User: The target is a PemK-like, MazF-like toxin of a type II toxin-antitoxin system from Salimicrobium, possibly one domain of it: MQVGHLYELLFPYEEKQGGSRRPVFILAVNTEQHNALGLKITHSGPTYNHPYRYRVQDWSHANLDEGSHIQYDRYKRYDNQTLRSRGVLSERDYREIARLFTRYHLL

The starting design is a 79-residue minibinder: MSMKERIARIVSKNLRGKNTEEVRQKLEIYDMIYNGGYPHFAEYFSKEELKYARELIEKKLKVMEKIDGSSSSSSSSSQ

Predicted starting complex, target first:
Amino acid sequence: MQVGHLYELLFPYEEKQGGSRRPVFILAVNTEQHNALGLKITHSGPTYNHPYRYRVQDWSHANLDEGSHIQYDRYKRYDNQTLRSRGVLSERDYREIARLFTRYHLL
Amino acid sequence: MSMKERIARIVSKNLRGKNTEEVRQKLEIYDMIYNGGYPHFAEYFSKEELKYARELIEKKLKVMEKIDGSSSSSSSSSQ
Repeated sequence: MQVGHLYELLFPYEEKQGGSRRPVFILAVNTEQHNALGLKITHSGPTYNHPYRYRVQDWSHANLDEGSHIQYDRYKRYDNQTLRSRGVLSERDYREIARLFTRYHLL
Repeated sequence: MSMKERIARIVSKNLRGKNTEEVRQKLEIYDMIYNGGYPHFAEYFSKEELKYARELIEKKLKVMEKIDGSSSSSSSSSQ
């Protein structure tokens, strides 16, 4: 998997067992430990219960639909796999999601 | 103003009020960023800063794991 790319992956449900296959954005890849950090793509925007969603600005560039959002308060660790990329975020979208993730989790 | 002081404040703020599993999750994030190939995180943290942050969190986690173990075994050796 490649940093900044999107893949179809299983992402766990928040409130029940299991998950759904959906677009997942790869924020970081650890090549030594063969894993990656993934953030869910959703069509639902921020709500009072789920405020931590970033609206992708260059959605067409990323092969996403208008109204696609990245949820940055949750993440999933994935084993690094050789998968076909389904898209890549624009530089400005990647920069902004990295900022939001950093502020939420690391600052 | 020093790098170590800045990182220590950030880590202390990030770990405040967190339980052992939450601290373990924080260590995981820092570890993945440290080992990742994403240049945009370099705008916020240098490799040296991330290394130091990981060291601080690892120290804190070891202490917290000892406390959790001690609490659960508080009566084990006195019997």

Where do they meet?

Advisor: The site spans the target's last helix, from E91 to L106, its terminal L107, strand residues including L27, N30, N35, L37 and R77, and loop residue Y75. The binder's first helix reaches the target's chain end, its second runs from there to the strands, and its third lies against the target helix. All structures and binding effects here are computed, not measured.

User: Each mutant builds on the best design so far, the template. What about I to R at position 10, F to I at position 41, S to D at position 76 and Q to N at position 79?

Advisor: The modelled interface improves, and this becomes the template. In helix 3, F41 packs against target L27, A98 and T102, whereas I41 only grazes T102 and L106. In helix 1, position 10 loosens its contact with target L107, while positions 76 and 79 make no lasting contact. Binder Y38 gains a hydrogen bond to target T102, but no single swap can take the credit.

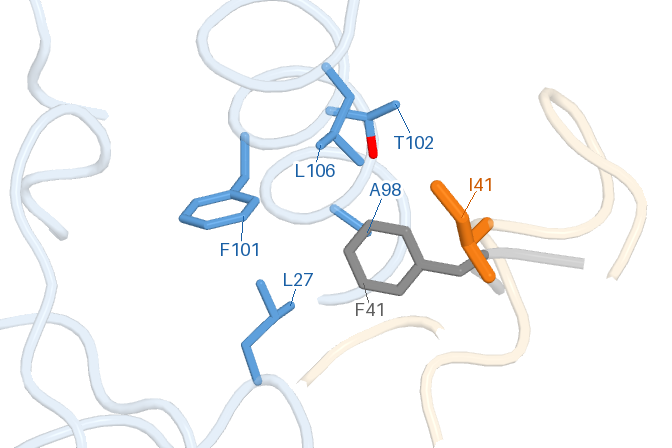
F to I at position 41 near target L27, A98 and T102, with the old side chain gray, the new orange and target residues blue. Dashes in these pictures mark polar contacts in a single prediction; a bond that most other predictions lack is treated as absent in the text.

User: M to A at position 32, E to D at position 43, Y to P at position 44 and F to V at position 45?

Advisor: The predicted effect is negative, with no reliable pose. The template's M32 rests on the target strands, E43 pairs with target R95, and Y44 and F45 cover the end of the target helix. Shorter side chains and a helix-breaking proline could each contribute.

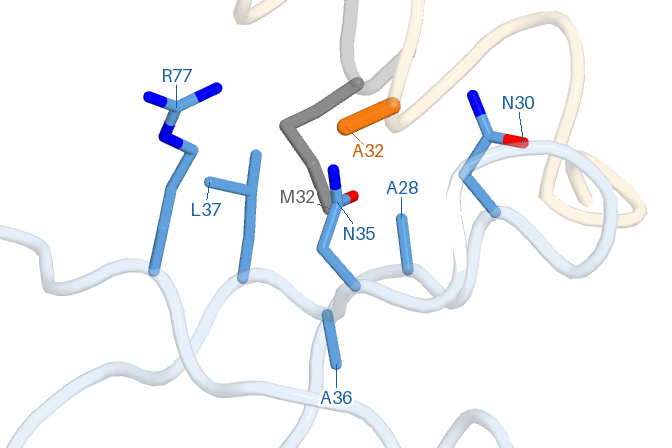
M to A at position 32, near target N35, L37 and R77.

User: Y to F at position 44?

Advisor: This is predicted to be deleterious. Y44, in helix 3, packs against target R99, T102 and L107, but F44 only brushes R99. The hydroxyl may help seat the ring on this partly polar surface.

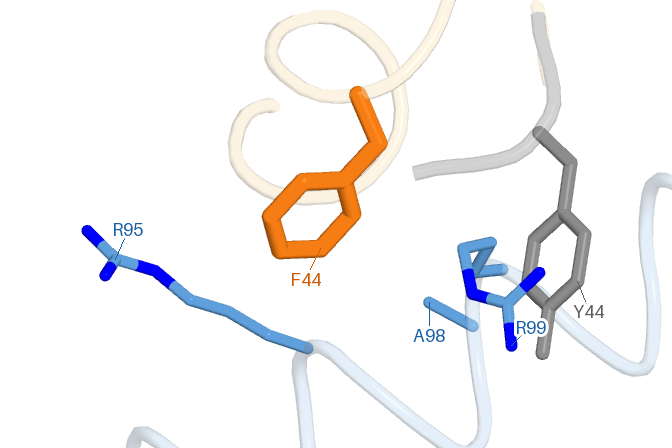
Y to F at position 44, overlaid near target R95, A98 and R99.

User: M to N at position 32?

Advisor: Predicted affinity increases, so the swap is kept. This helix 2 position leaves target N35, A36, L37 and R77 for target N30. The binder shifts, and its E28 trades a hydrogen bond with target Y75 for one with target N35. A small amide plausibly suits this asparagine-rich patch.

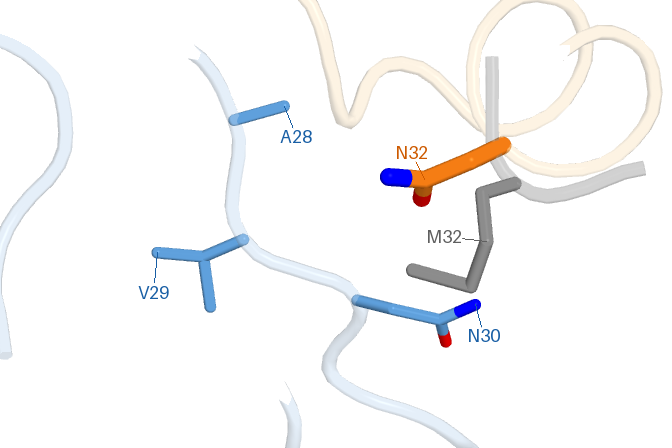
M to N at position 32, overlaid near target A28, V29 and N30.

User: E to M at position 28?

Advisor: The modelled interface deteriorates sharply. E28, in helix 2, forms a salt bridge with target R77 and a hydrogen bond with target N35. Methionine only lies against R77, suggesting that the charge matters.

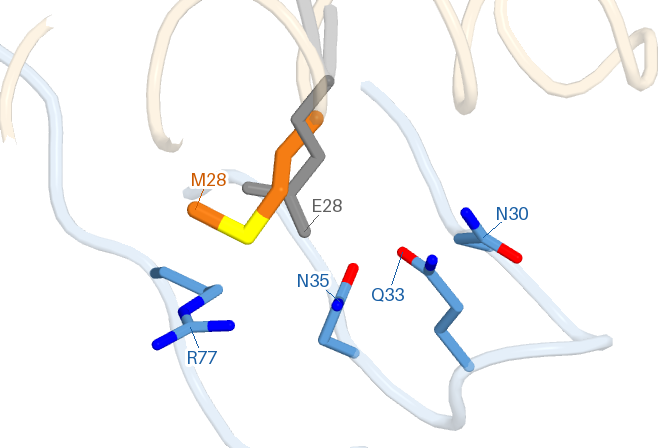
E to M at position 28, near target N35 and R77.

User: I to V at position 29?

Advisor: Predicted affinity decreases greatly. In helix 2, I29 touches both target Y75 and L106, while valine reaches only Y75. One carbon less apparently leaves it too short to span them.

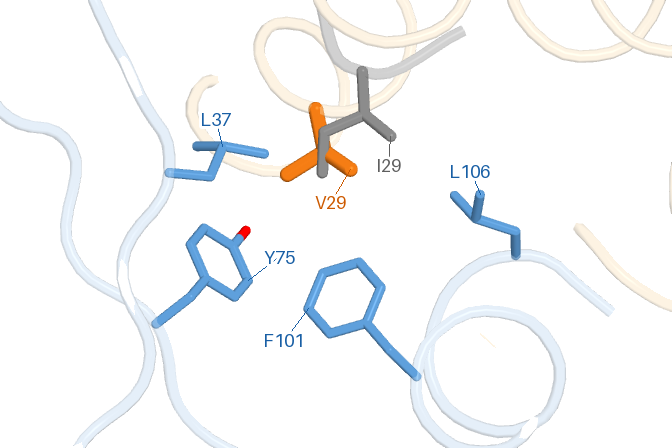
I to V at position 29, near target Y75, F101 and L106.

User: H to P at position 40?

Advisor: The predicted effect is strongly negative. H40, early in helix 3, lies against target Y94 and R95. Proline keeps only Y94, and binder I41 loses target A98, perhaps because the rigid ring alters how the helix sits.

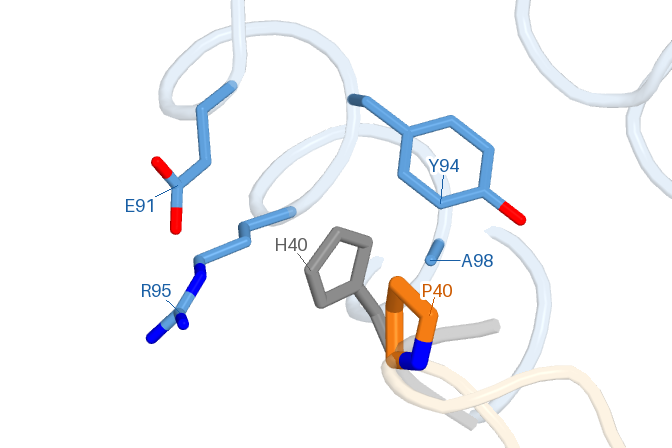
H to P at position 40, near target Y94 and R95.

User: R to N at position 10, N to W at position 14, K to R at position 26 and Y to N at position 30?

Advisor: Together they are predicted to be highly deleterious, and the pose is uncertain. The original residues surround target H105 to L107, with the binder's N14, K26 and Y30 hydrogen-bonding to backbone there. Disrupting this cluster probably releases the target's chain end.

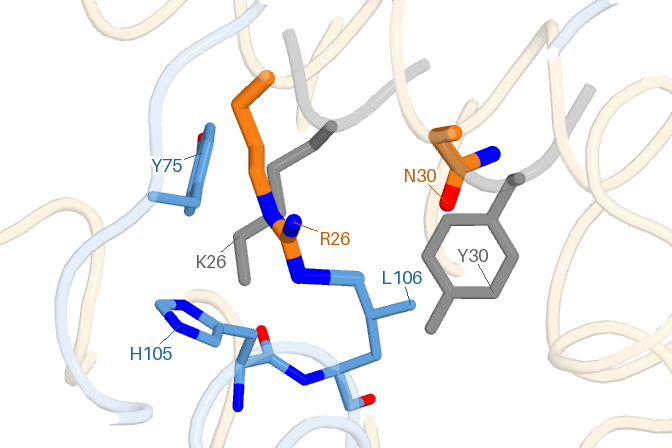
K to R at position 26 and Y to N at position 30, near target H105 and L106.

User: I to Q at position 29, I to Q at position 33, Y to D at position 38 and Y to R at position 44?

Advisor: Predicted affinity decreases steeply, and no dependable pose emerges. Side chains that meet target Y75, L106, L27 and T102 give way to polar or charged ones, probably sacrificing hydrophobic packing. Arginine at 44 might also repel target R99.

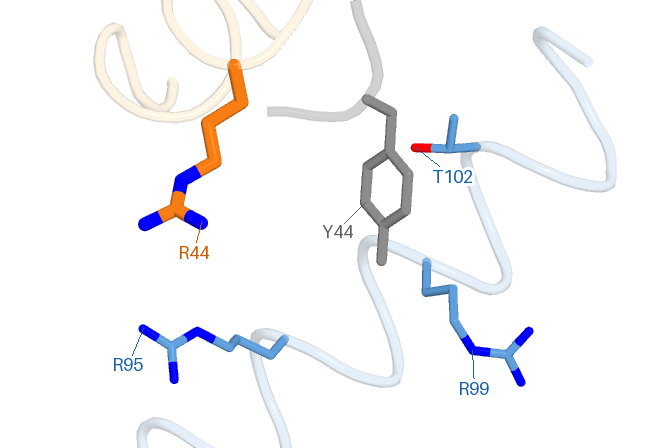
Y to R at position 44, overlaid on the template's pose near target R95, R99 and T102.

User: K to E at position 13, N to L at position 35, Y to F at position 38 and I to T at position 41?

Advisor: The modelled interface deteriorates badly. Position 13 loses its hydrogen bond to the target's L107 backbone. I41 packs against target A98, F101 and T102, whereas the smaller, polar threonine just skims T102. F38 picks up target Y94 and A98, and L35 makes glancing contacts, but these apparently cannot compensate.

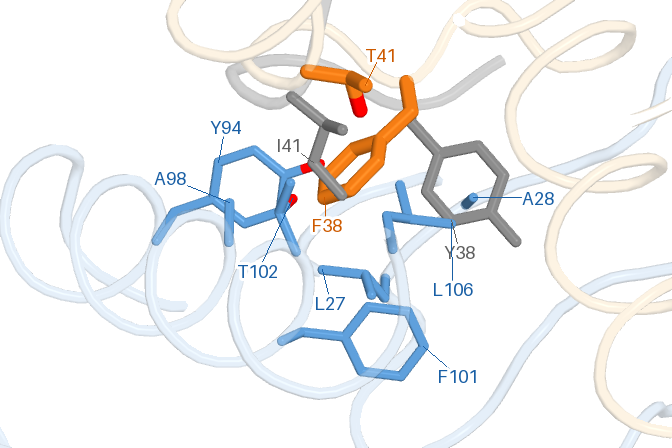
Y to F at position 38 and I to T at position 41, near target L27, A98 and T102.

User: Q to N at position 25, E to I at position 28, N to Q at position 32 and Y to R at position 38?

Advisor: The combination has a large negative predicted effect. The binder shifts, its N25 grazing target R77, Q32 bonding to target N35, and R38 leaving target L27 and A28 for Y94. Position 28 again loses its salt bridge, a plausible but unisolated cause.

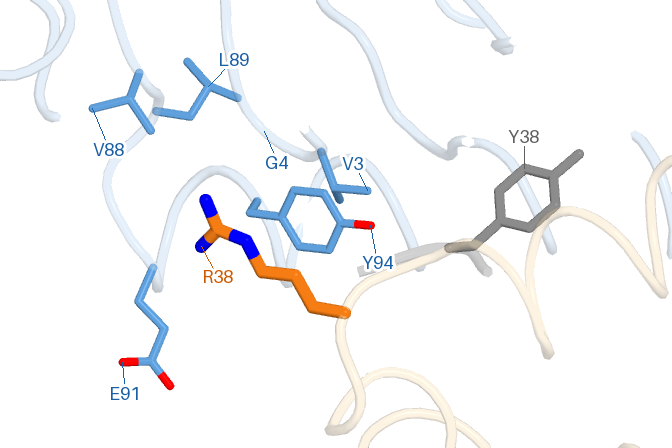
Y to R at position 38, overlaid near target V3, E91 and Y94.

User: F to M at position 45?

Advisor: Predicted affinity decreases substantially. F45, just past helix 3, covers target T102, L106 and L107, and methionine keeps only the leucines. A flat, rigid ring seems to fit better than a flexible chain.

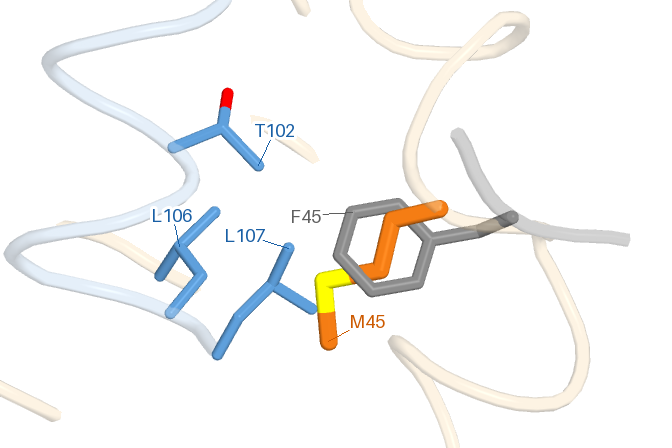
F to M at position 45, near target T102, L106 and L107.

User: R to E at position 10?

Advisor: This is predicted to be strongly deleterious. R10 lies along target L106 and L107, while glutamate touches only L107. The acid may be repelled by the carboxylate ending the modelled target chain.

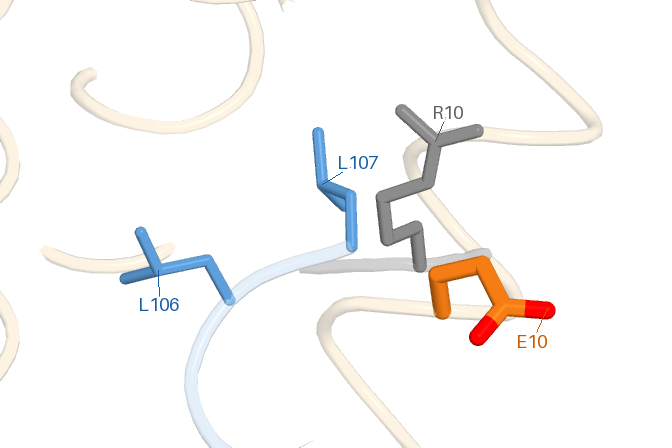
R to E at position 10, near target L106 and L107.

User: K to L at position 26?

Advisor: The swap is predicted to be beneficial and joins the template. In helix 2, lysine's hydrogen bond to the target's H105 backbone gives way to light contact with H105 and L106. The contacts don't explain the gain, though leucine generally favors helices.

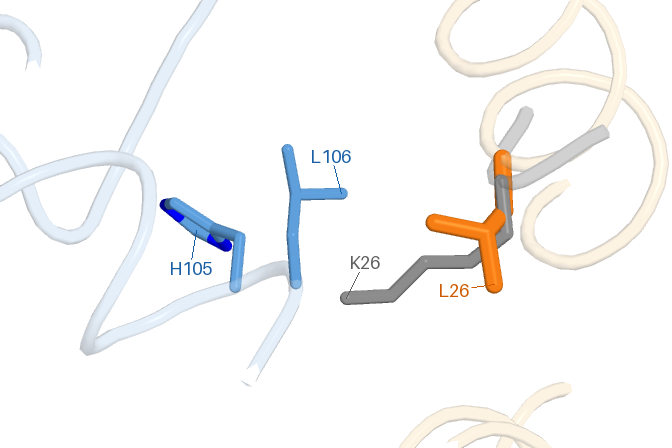
K to L at position 26, near target H105 and L106.

User: E to Q at position 43?

Advisor: This is predicted to be neutral, so the template stands. The salt bridge to target R95 disappears, and the binder shifts, its R10 bonding to target backbone at R103 and L106. That bridge seems dispensable, or the new contacts offset it.

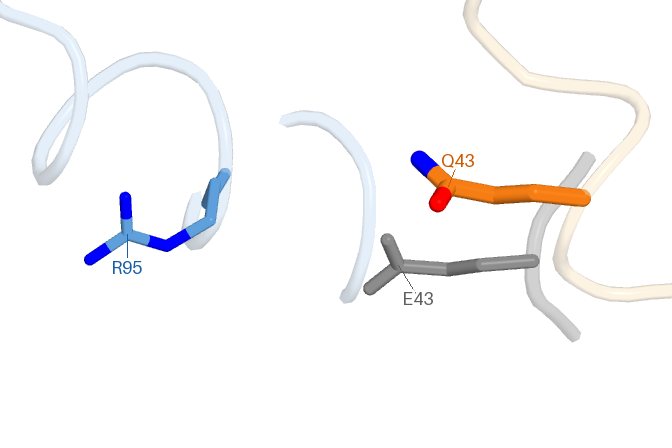
E to Q at position 43, near target R95.

User: L to A at position 26, Y to A at position 30, E to D at position 43 and F to W at position 45?

Advisor: The modelled interface deteriorates severely. A26 still touches lightly and D43 still pairs with target R95, but A30 cannot hydrogen-bond to the target's L106 backbone, and W45 loses L106. The binder shifts, bringing its R10 near the like-charged target R103. A looser hold on L106 may be responsible.

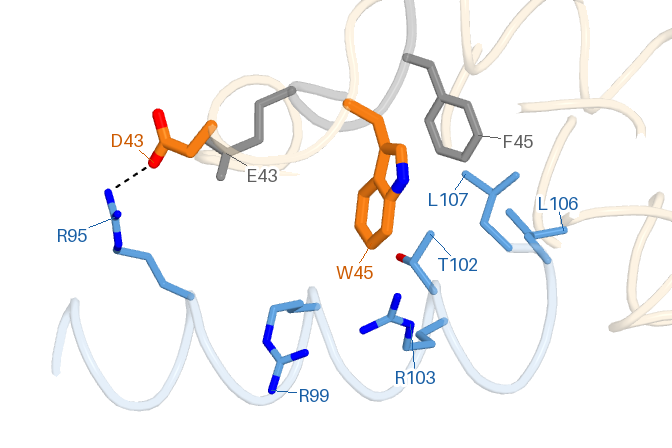
F to W at position 45 and E to D at position 43, near target R95, T102 and L106.

User: E to R at position 21, E to Y at position 28, N to T at position 32 and G to A at position 37?

Advisor: The predicted effect is heavily negative. The binder's Y28 bonds to target N35, T32 to target N30, and A37 to the target's V29 backbone. Yet target R77 loses both its salt bridge and a faint contact with binder E21, which may outweigh those additions.

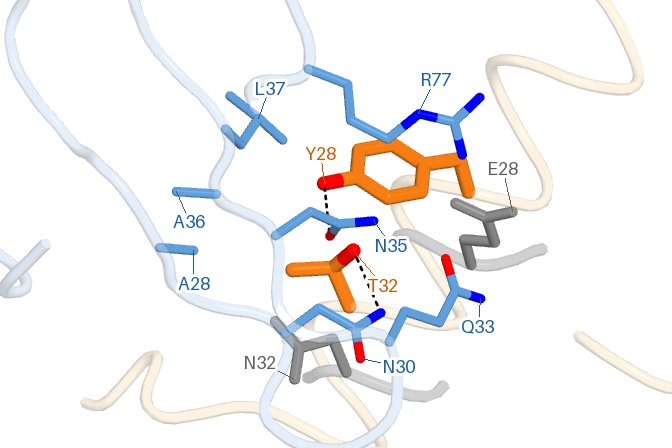
E to Y at position 28 and N to T at position 32, near target N30, N35 and R77.

User: R to I at position 10?

Advisor: Predicted affinity decreases markedly. Restoring the starting isoleucine leaves only slight contact with target L106 and L107, and binder N14 stops packing against L106. Since glutamate also fares poorly, arginine's reach or positive charge probably matters.

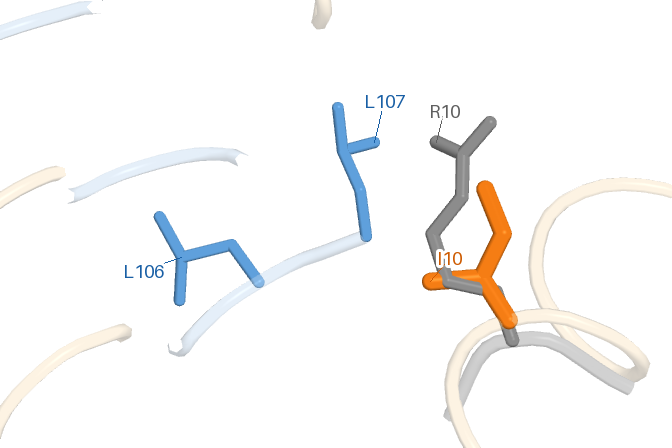
R to I at position 10, near target L106 and L107.

User: Y to A at position 38?

Advisor: The modelled interface improves, and the swap is kept. This loop position goes from packing against target L27 and A28 to scarcely touching them, while the binder's Q25, E28 and I29 gain packing on target Y75, R77 and F101 respectively. Removing the ring may let helix 2 settle closer, although two backbone-directed hydrogen bonds are lost.

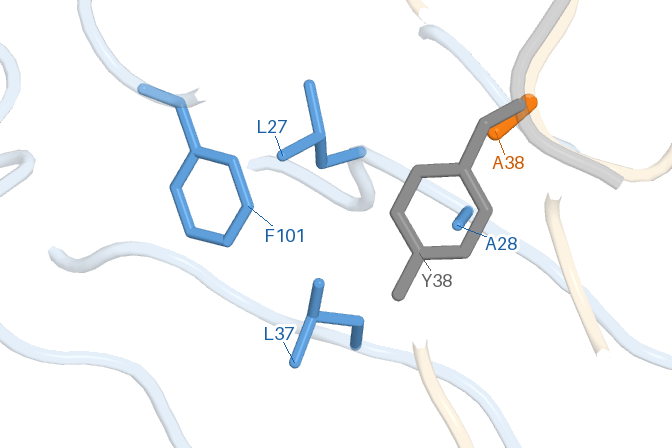
Y to A at position 38, near target L27 and A28.

User: Which design is best overall?

Advisor: The mutant with A38, which also carries R10, L26, N32, I41, D76 and N79. It is predicted to be far better than the start, with a confidently modelled interface: MSMKERIARRVSKNLRGKNTEEVRQLLEIYDNIYNGGAPHIAEYFSKEELKYARELIEKKLKVMEKIDGSSSSSSDSSN

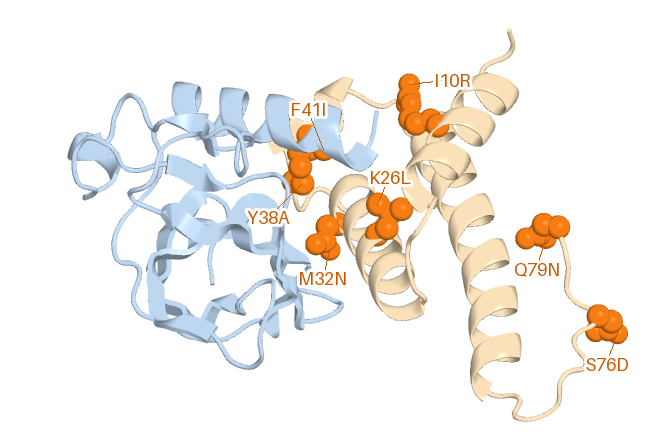
The final complex, with the target pale blue, the binder pale orange and changed side chains as orange spheres.

User: What does this target want from a binder?

Advisor: The predictions favor a hydrophobic center, with binder I29 spanning target Y75, F101 and L106, and F45 covering target T102, L106 and L107. Binder I41 also packs there, though it is never tested alone. Around the center, they favor arginine at 10 by the target's chain end, glutamate at 28 facing target R77, asparagine at 32 beside target N30, and histidine at 40 and tyrosine at 44 along the target helix. Binder N14 holds target backbone, leucine suits 26, alanine suits 38, and the charge at 43 appears optional.

They disfavor losing the charge at 10 or 28, shortening 29, proline at 40, phenylalanine at 44, methionine at 45, and making several hydrophobic contacts polar at once.